Designing a minibinder against a DUF386 domain-containing protein

The binder covers a patch of β-strands and adjoining loops on a DUF386 domain-containing protein from Bacteroidales. This surface is largely polar, with acidic and basic side chains set among prolines, isoleucines and tyrosines. Every structure here is predicted, and every binding outcome rests on a computed interface score rather than a measurement.

Target sequence: MVLDKISEASKYYSLHPKFKMAFEYIFSHDFKTIPAGKIVIDEDVFINVDEPTLRNKEVATPEAHDKYIDIQIPIVGEETCGYIPRSECHTVDRQDAEKDYVIYKEMPTGYFRLTPEDFAIFFPSDGHAPIIGSGYEKKIVVKIKL

Starting design, a helical minibinder of 93 residues: GLKEAMREVLEELRDMPEAEEVAEIMEETADAFEEFEEEELEEARGMSPEELEEKFALIARDIAIALGYSHDEVQFLEGLARRVYREAKAKLQ

The two are predicted to dock like this:
């Protein structure tokens, strides 16, 4: 996974052909004013604009995807995100190949804070459990097809 | 009423990917929300607009979970439900 300041995003553009375009789109738009919904950038890239209900750490089980990379950025507010290497996940709770997810029963092995000054990138090998905390958050989740 | 206003909001979103599937979930949410308001009339009348919006979003979340959506998709649908409710209520003013 990647965790860094949004100001450092260009260091990671070489990790996928669509990363530069995705981050430049993010930097050129004021997501504070864009309502919840889905924005299609191209056939491989879309953005979910979310206003989630934050959850307790104890119920935040990890999820992984096979077909998409996640870039997750708070716009307003902040959250705690859980992380576990997918190689440490052995027990499937729920999965759906068409919806492109596996949810595991193992709990995250590490936790980190995300603020509007941060971003995280989750690859298929990264089990992730975002939106832990309380209070209001607006965030974006950029989905980039492998 | 609320359901008619919601249909107008959902029509404005018809170009969104998976718009038909989203509309079906929001209609089911509206049905359950109306049932809540009718069955719990005194409780609903004591709730602020923000509390009612949150109740609507929680119903949408429960429906999405029951339909087998991922954590990421449930998160998205919950936020969208808040928007749909908020915009529908604005149309009724």
């Amino acid at each position: 996974m990647v965790l860094d300041k949004i100001s450092e995003a260009s260091k990671y553009y070489s990790l996928h052909p669509k990363f530069k375009m995705a981050f430049e789109y993010i930097f050129s738009h004021d997501f504070k004013t864009i309502p919840a919904g889905k924005i299609v950038i191209d056939e491989d890239v879309f953005i979910n604009v979310d206003e989630p209900t934050l959850r307790n750490k104890e119920v935040a089980t990890p999820e992984a995807h096979d077909k998409y990379i996640d870039i997750q950025i708070p716009i307003v507010g902040e959250e705690t995100c859980g992380y576990i290497p997918r190689s440490e996940c052995h027990t499937v709770d729920r999965q759906d190949a068409e919806k492109d997810y596996v949810i595991y029963k193992e709990m995250p092995t590490g936790y980190f804070r995300l603020t509007p000054e941060d971003f995280a990138i989750f690859f298929p090998s990264d089990g992730h459990a975002p939106i832990i905390g309380s209070g209001y958050e607006k965030k974006i989740v950029v989905k980039i097809k492998l | 009423g609320l359901k008619e206003a919601m249909r107008e909001v959902l029509e404005e979103l018809r170009d969104m990917p998976e718009a038909e599937e989203v509309a079906e979930i929001m209609e089911e949410t509206a049905d359950a929300f109306e049932e809540f308001e009718e069955e719990e009339l005194e409780e609903a009348r004591g709730m602020s607009p923000e509390e009612l919006e949150e109740k609507f979003a929680l119903i949408a979340r429960d429906i999405a979970i029951a339909l087998g959506y991922s954590h990421d998709e449930v998160q998205f649908l919950e936020g969208l439900a808040r928007r749909v409710y908020r915009e529908a209520k604005a149309k009724l003013q």

The binder meets the target mainly through helix 5, the loop leading into it, and a second loop around binder P17. Each variant is built on the incumbent, the best design so far, and its replacements carry forward only if it ranks higher.

1. H71F with D72Q gives a far poorer predicted binder. In the incumbent's helix 5, H71 hydrogen-bonds to target T61, while D72 hydrogen-bonds to target H65 and forms a salt bridge with target K143. Phenylalanine has no polar group and glutamine no charge. The variant cannot be placed reliably, and either loss could be responsible.

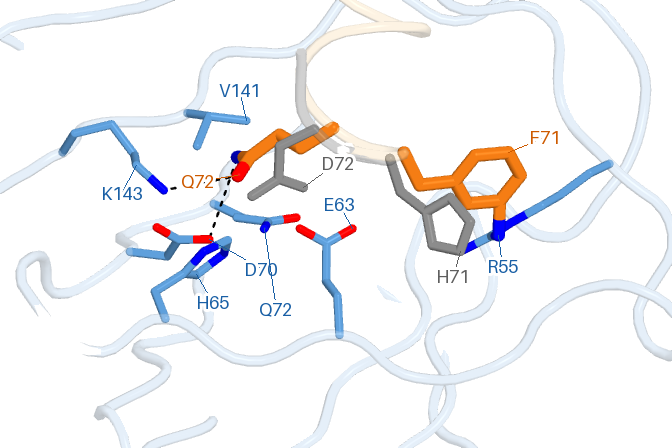
D72Q and H71F near target E63, H65 and K143, with old side chains gray, new ones orange and target residues blue. In every panel, a dashed line is a polar contact in that particular model; the text counts only contacts that most of the models share.

2. The variant carrying F36W and I63V is superior by the score and becomes the incumbent. Neither position, in helices 2 and 4 respectively, touches the target steadily before or after. The contacts do not explain the gain, and neither replacement can be credited alone.

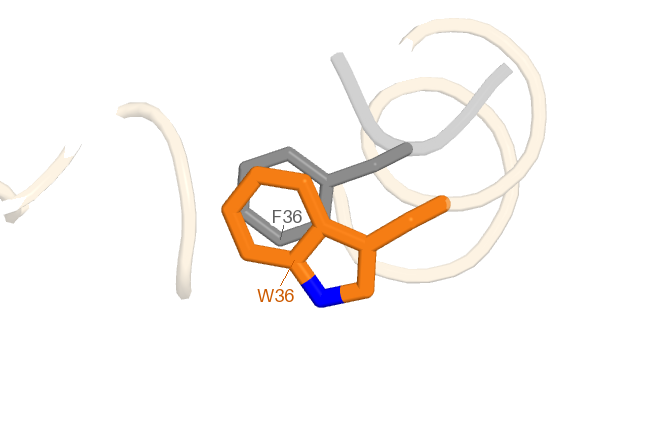
F36W, with no target residue close enough to draw.

3. I65V leaves predicted binding about the same and is not kept. This helix 4 side chain loses a carbon but has no steady target contact in either form.

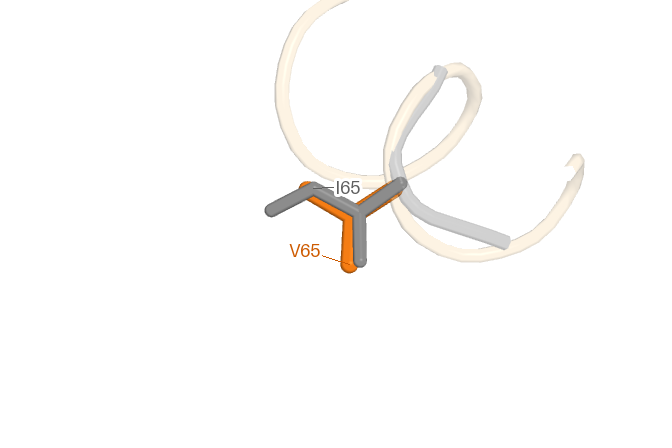
I65V, with no target residue in range.

4. With E54Y and D72F, the design is far inferior by the score. E54, in helix 4, only grazes target T53, whereas D72 engages target H65 and K143. No dependable pose emerges. A nonpolar ring in that charged site is the likelier cause, though the pair does not isolate it.

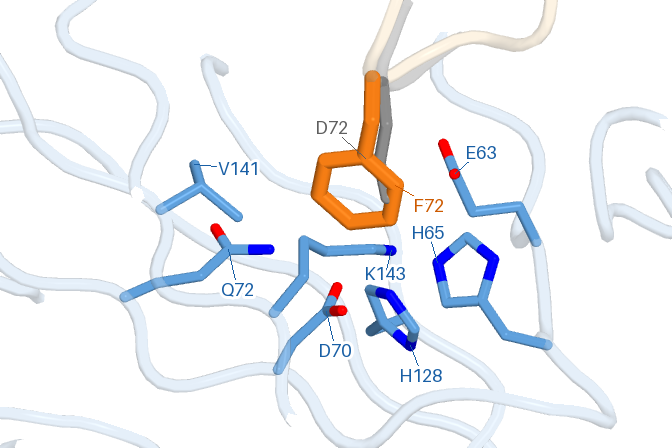
D72F among target E63, H65, D70 and K143.

5. G68K and E78R together make a much poorer predicted binder. Loop residue 68 keeps its backbone hydrogen bond to target Y101, and residue 78 in helix 5 still bonds to target T53. Elsewhere, binder E73 gains a salt bridge to target K38, but H71 loses its bond to target T61 and D72 its bridge to target K143. The harm may therefore be indirect.

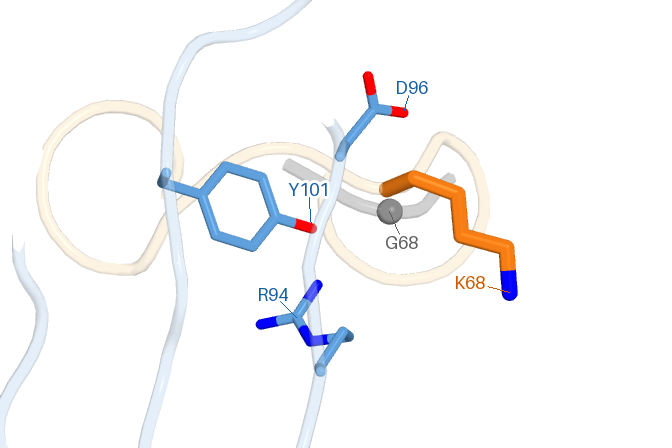
G68K beside target R94, D96 and Y101.

6. R83W alone is far inferior by the score. The helix 5 arginine lies against target P35 and A36 and hydrogen-bonds to the backbone of A36. With tryptophan, the binder's placement becomes uncertain. This target loop seems to suit a long, flexible hydrogen-bond donor better than a rigid ring.

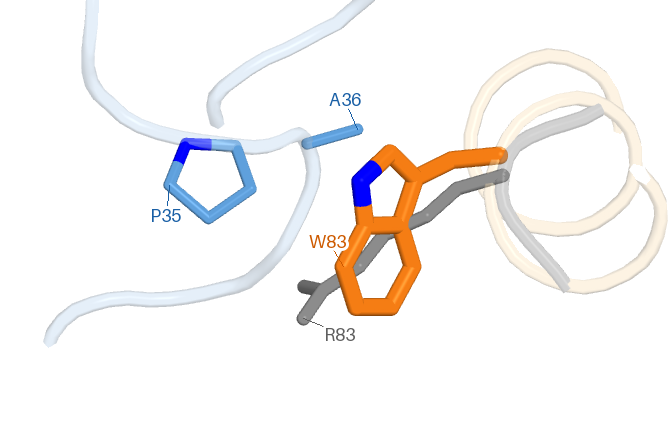
R83W next to target P35 and A36.

7. Combining D72S with E87L yields a far poorer predicted binder. E87, in helix 5, has no steady target contact to lose. Serine at 72 is short and uncharged, so it cannot reproduce the salt bridge to target K143, which may be why no convincing complex is modelled.

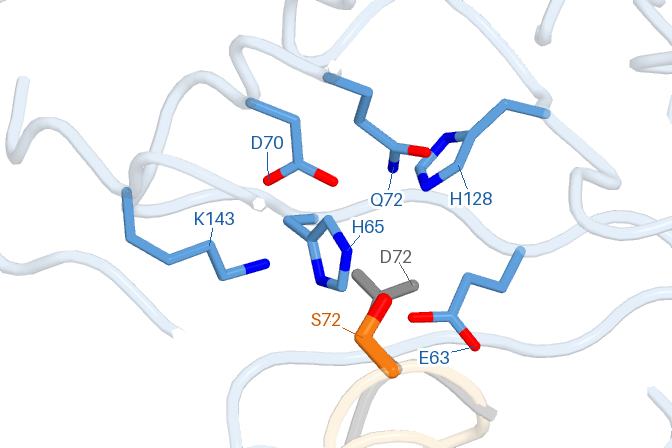
D72S, laid onto the earlier design's pose, near target E63, H65 and K143.

8. I65L with S70V is about level by the score, so the incumbent stays. Position 65 still lacks steady contact. In the loop, S70 rests against target Y101, and valine also reaches target R94 and I103. However, the loop's backbone hydrogen bonds rearrange and binder Y69 leaves target K99, so gains and losses may cancel.

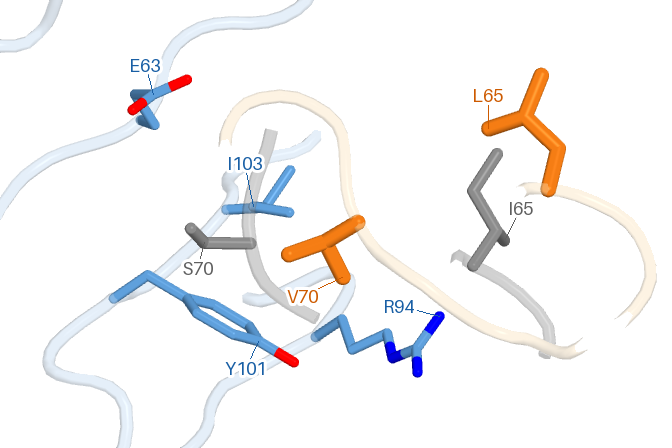
S70V and I65L, with target R94, Y101 and I103.

9. A far poorer predicted binder results from F76K and R83M. In helix 5, F76 covers target G37, K38 and N48. Lysine trades that flat ring for a positive charge near target K38, while methionine at 83 cannot donate arginine's hydrogen bond to target A36. Either change could account for the lack of a trustworthy pose.

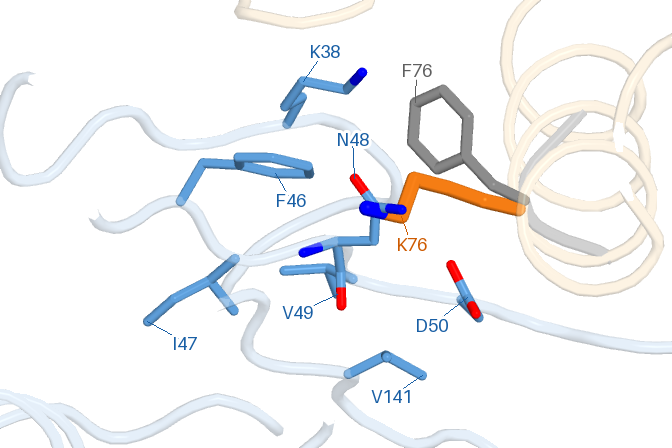
F76K, laid onto the earlier design's pose, near target K38, N48 and D50.

10. E78Q gives a better predicted binder and is carried forward. Glutamine preserves the hydrogen bond to the backbone of target T53 and adds packing against target P52, which neither glutamate nor arginine shows. A neutral amide plausibly settles more easily against this loop, next to acidic target E51.

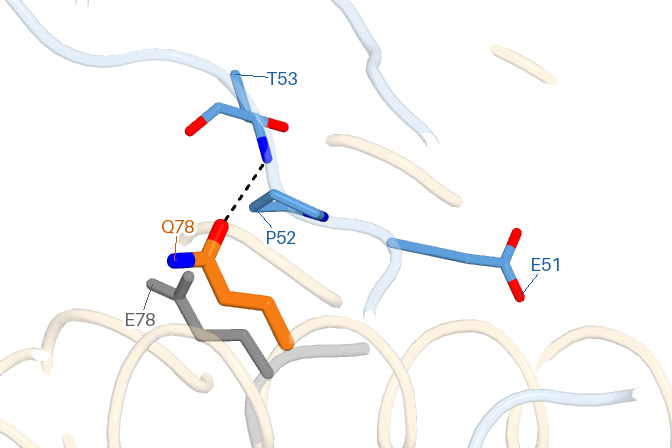
E78Q beside target E51, P52 and T53.

11. The pair E54H and H71Y is far inferior by the score. In the new incumbent E54 hydrogen-bonds to target T53, whereas histidine merely leans on it. Tyrosine at 71 retains most contacts and reaches target R55, but loses the bond to the backbone of target T61. Binder E73 also loses a salt bridge to target K99, and Q78 its contact with target P52. The larger ring may disturb the fit, although E54H could contribute.

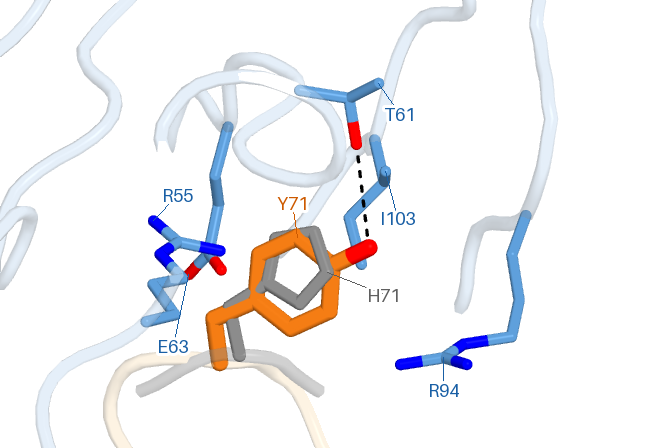
H71Y among target R55, T61, E63 and I103.

12. E54N with R82N produces a poorer predicted binder. R82, in helix 5, hydrogen-bonds to target T53 and the backbone of target E51, and lies against E51 and target Y136. Asparagine, apparently too short, scarcely reaches E51. Meanwhile residue 54 trades its bond to target T53 for contact with Y136, and binder R86 loses its salt bridge to E51.

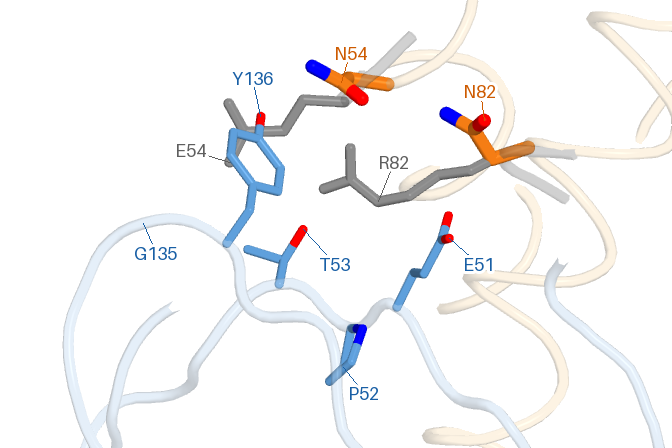
R82N and E54N near target E51, T53 and Y136.

13. With R82K and R83I, the variant is far inferior by the score. Lysine keeps the charge but lacks the broad guanidinium group suited to bonding with target E51 and T53, and isoleucine's side chain cannot bond to target A36. The predicted pose is unreliable, and the two effects cannot be separated.

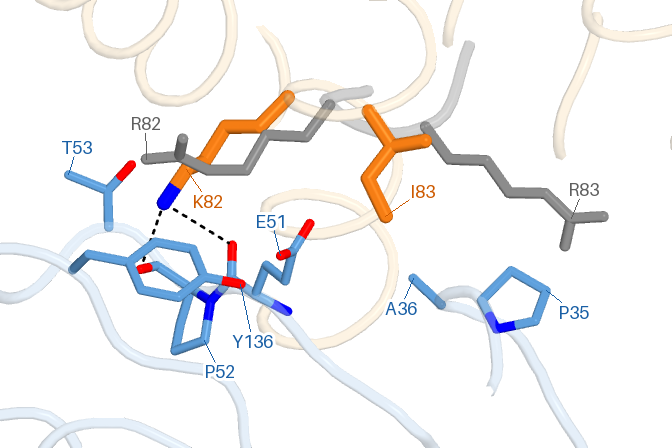
R82K and R83I with target P35, A36, E51 and T53.

14. K89M makes no clear difference to the score and is set aside. Neither side chain at this late helix 5 position holds a contact with the target.

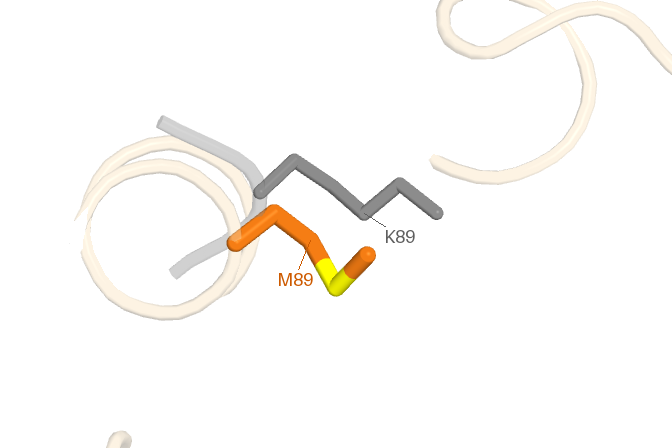
K89M, with no target residue near enough to show.

15. E54D and D72E together are superior by the score, and both enter the incumbent. The shorter D54 gives up the bond to target T53. The longer E72 keeps the hydrogen bond to target H65 and the salt bridge to target K143, and now packs against K143 instead of target E63. Extra reach with the same charge may help, even with acidic target E63 and D70 still close, but neither replacement is tested alone.

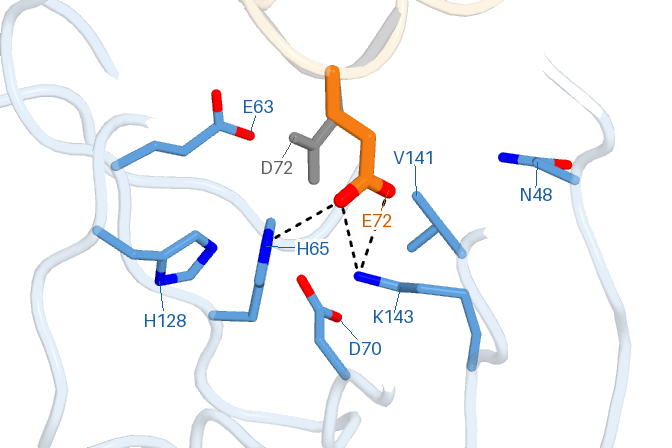
D72E among target E63, H65, D70 and K143.

16. E72I with L80R makes a much poorer predicted binder. Isoleucine touches target E63 and Y101 but forfeits the polar links to target H65 and K143. In helix 5, L80 only brushes target A36 and G37, and arginine finds no steady partner. The binder shifts, and H71 and Y69 lose their bonds to target T61 and R94, respectively, which fits an anchoring role for the acid.

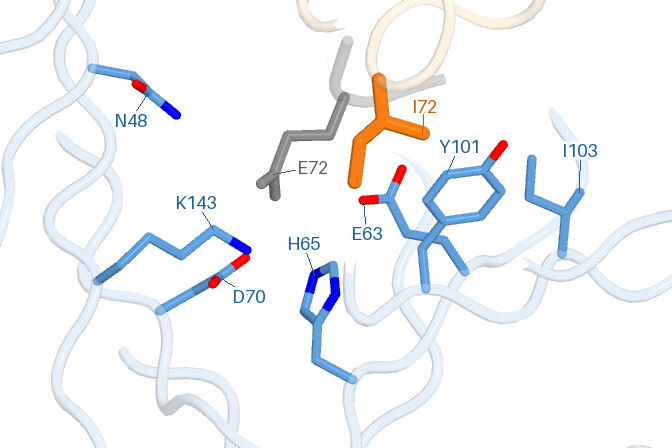
E72I near target E63, H65, Y101 and K143.

17. H71Y and E72S leave the design far inferior by the score. Together they enlarge the ring beside target T61 and remove the charge facing target K143, and the model finds no credible placement. Both changes echo earlier unfavorable variants, so both may contribute.

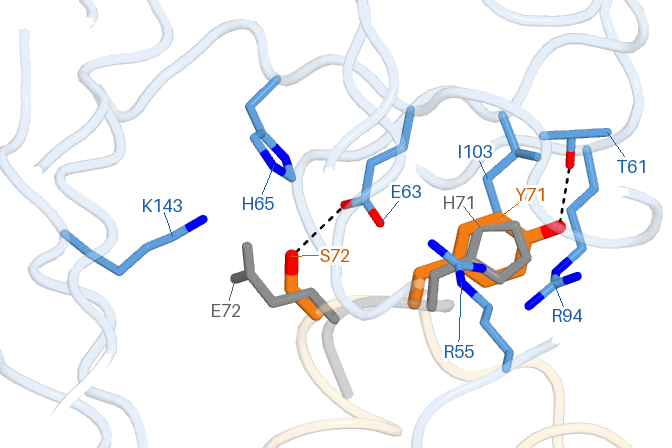
H71Y and E72S with target T61, E63, H65 and K143.

The best design overall is variant 15, which carries F36W, E54D, I63V, D72E and E78Q. It is a far better predicted binder than the start, and its interface is modelled with confidence.

Final sequence: GLKEAMREVLEELRDMPEAEEVAEIMEETADAFEEWEEEELEEARGMSPEELEDKFALIARDVAIALGYSHEEVQFLQGLARRVYREAKAKLQ

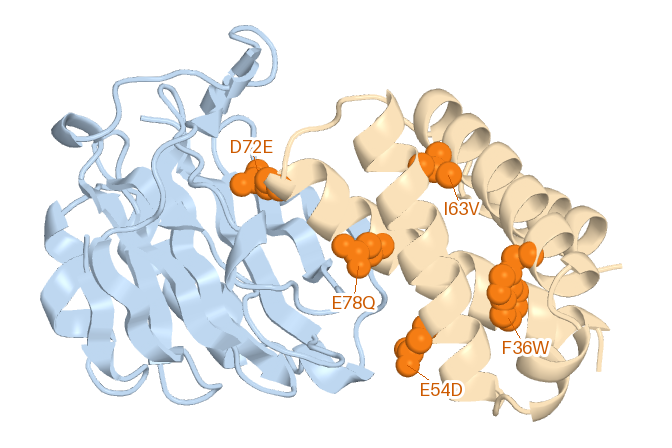
The whole final complex, with the target pale blue, the binder pale orange and side chains that differ from the start as orange spheres.

Against this target, the predictions favor an interface carried by binder helix 5. They favor histidine at 71 for target T61 and an acid at 72, glutamate in the best design, for target H65 and K143. Further along, they favor glutamine at 78 against target P52 and T53, and arginines at 82 and 83 that reach the target backbone. The best design also retains F76 over target G37, K38 and N48, along with Q75 and R86, which bond to target D50 and E51 and are never varied.

The predictions disfavor uncharged residues at 72, larger rings at 71, lysine at 76 and the loss of arginine at 82 or 83, though among these only R83W is tested alone. Binder positions 65 and 89, which lack steady target contact, appear to tolerate the replacements tried but gain nothing from them.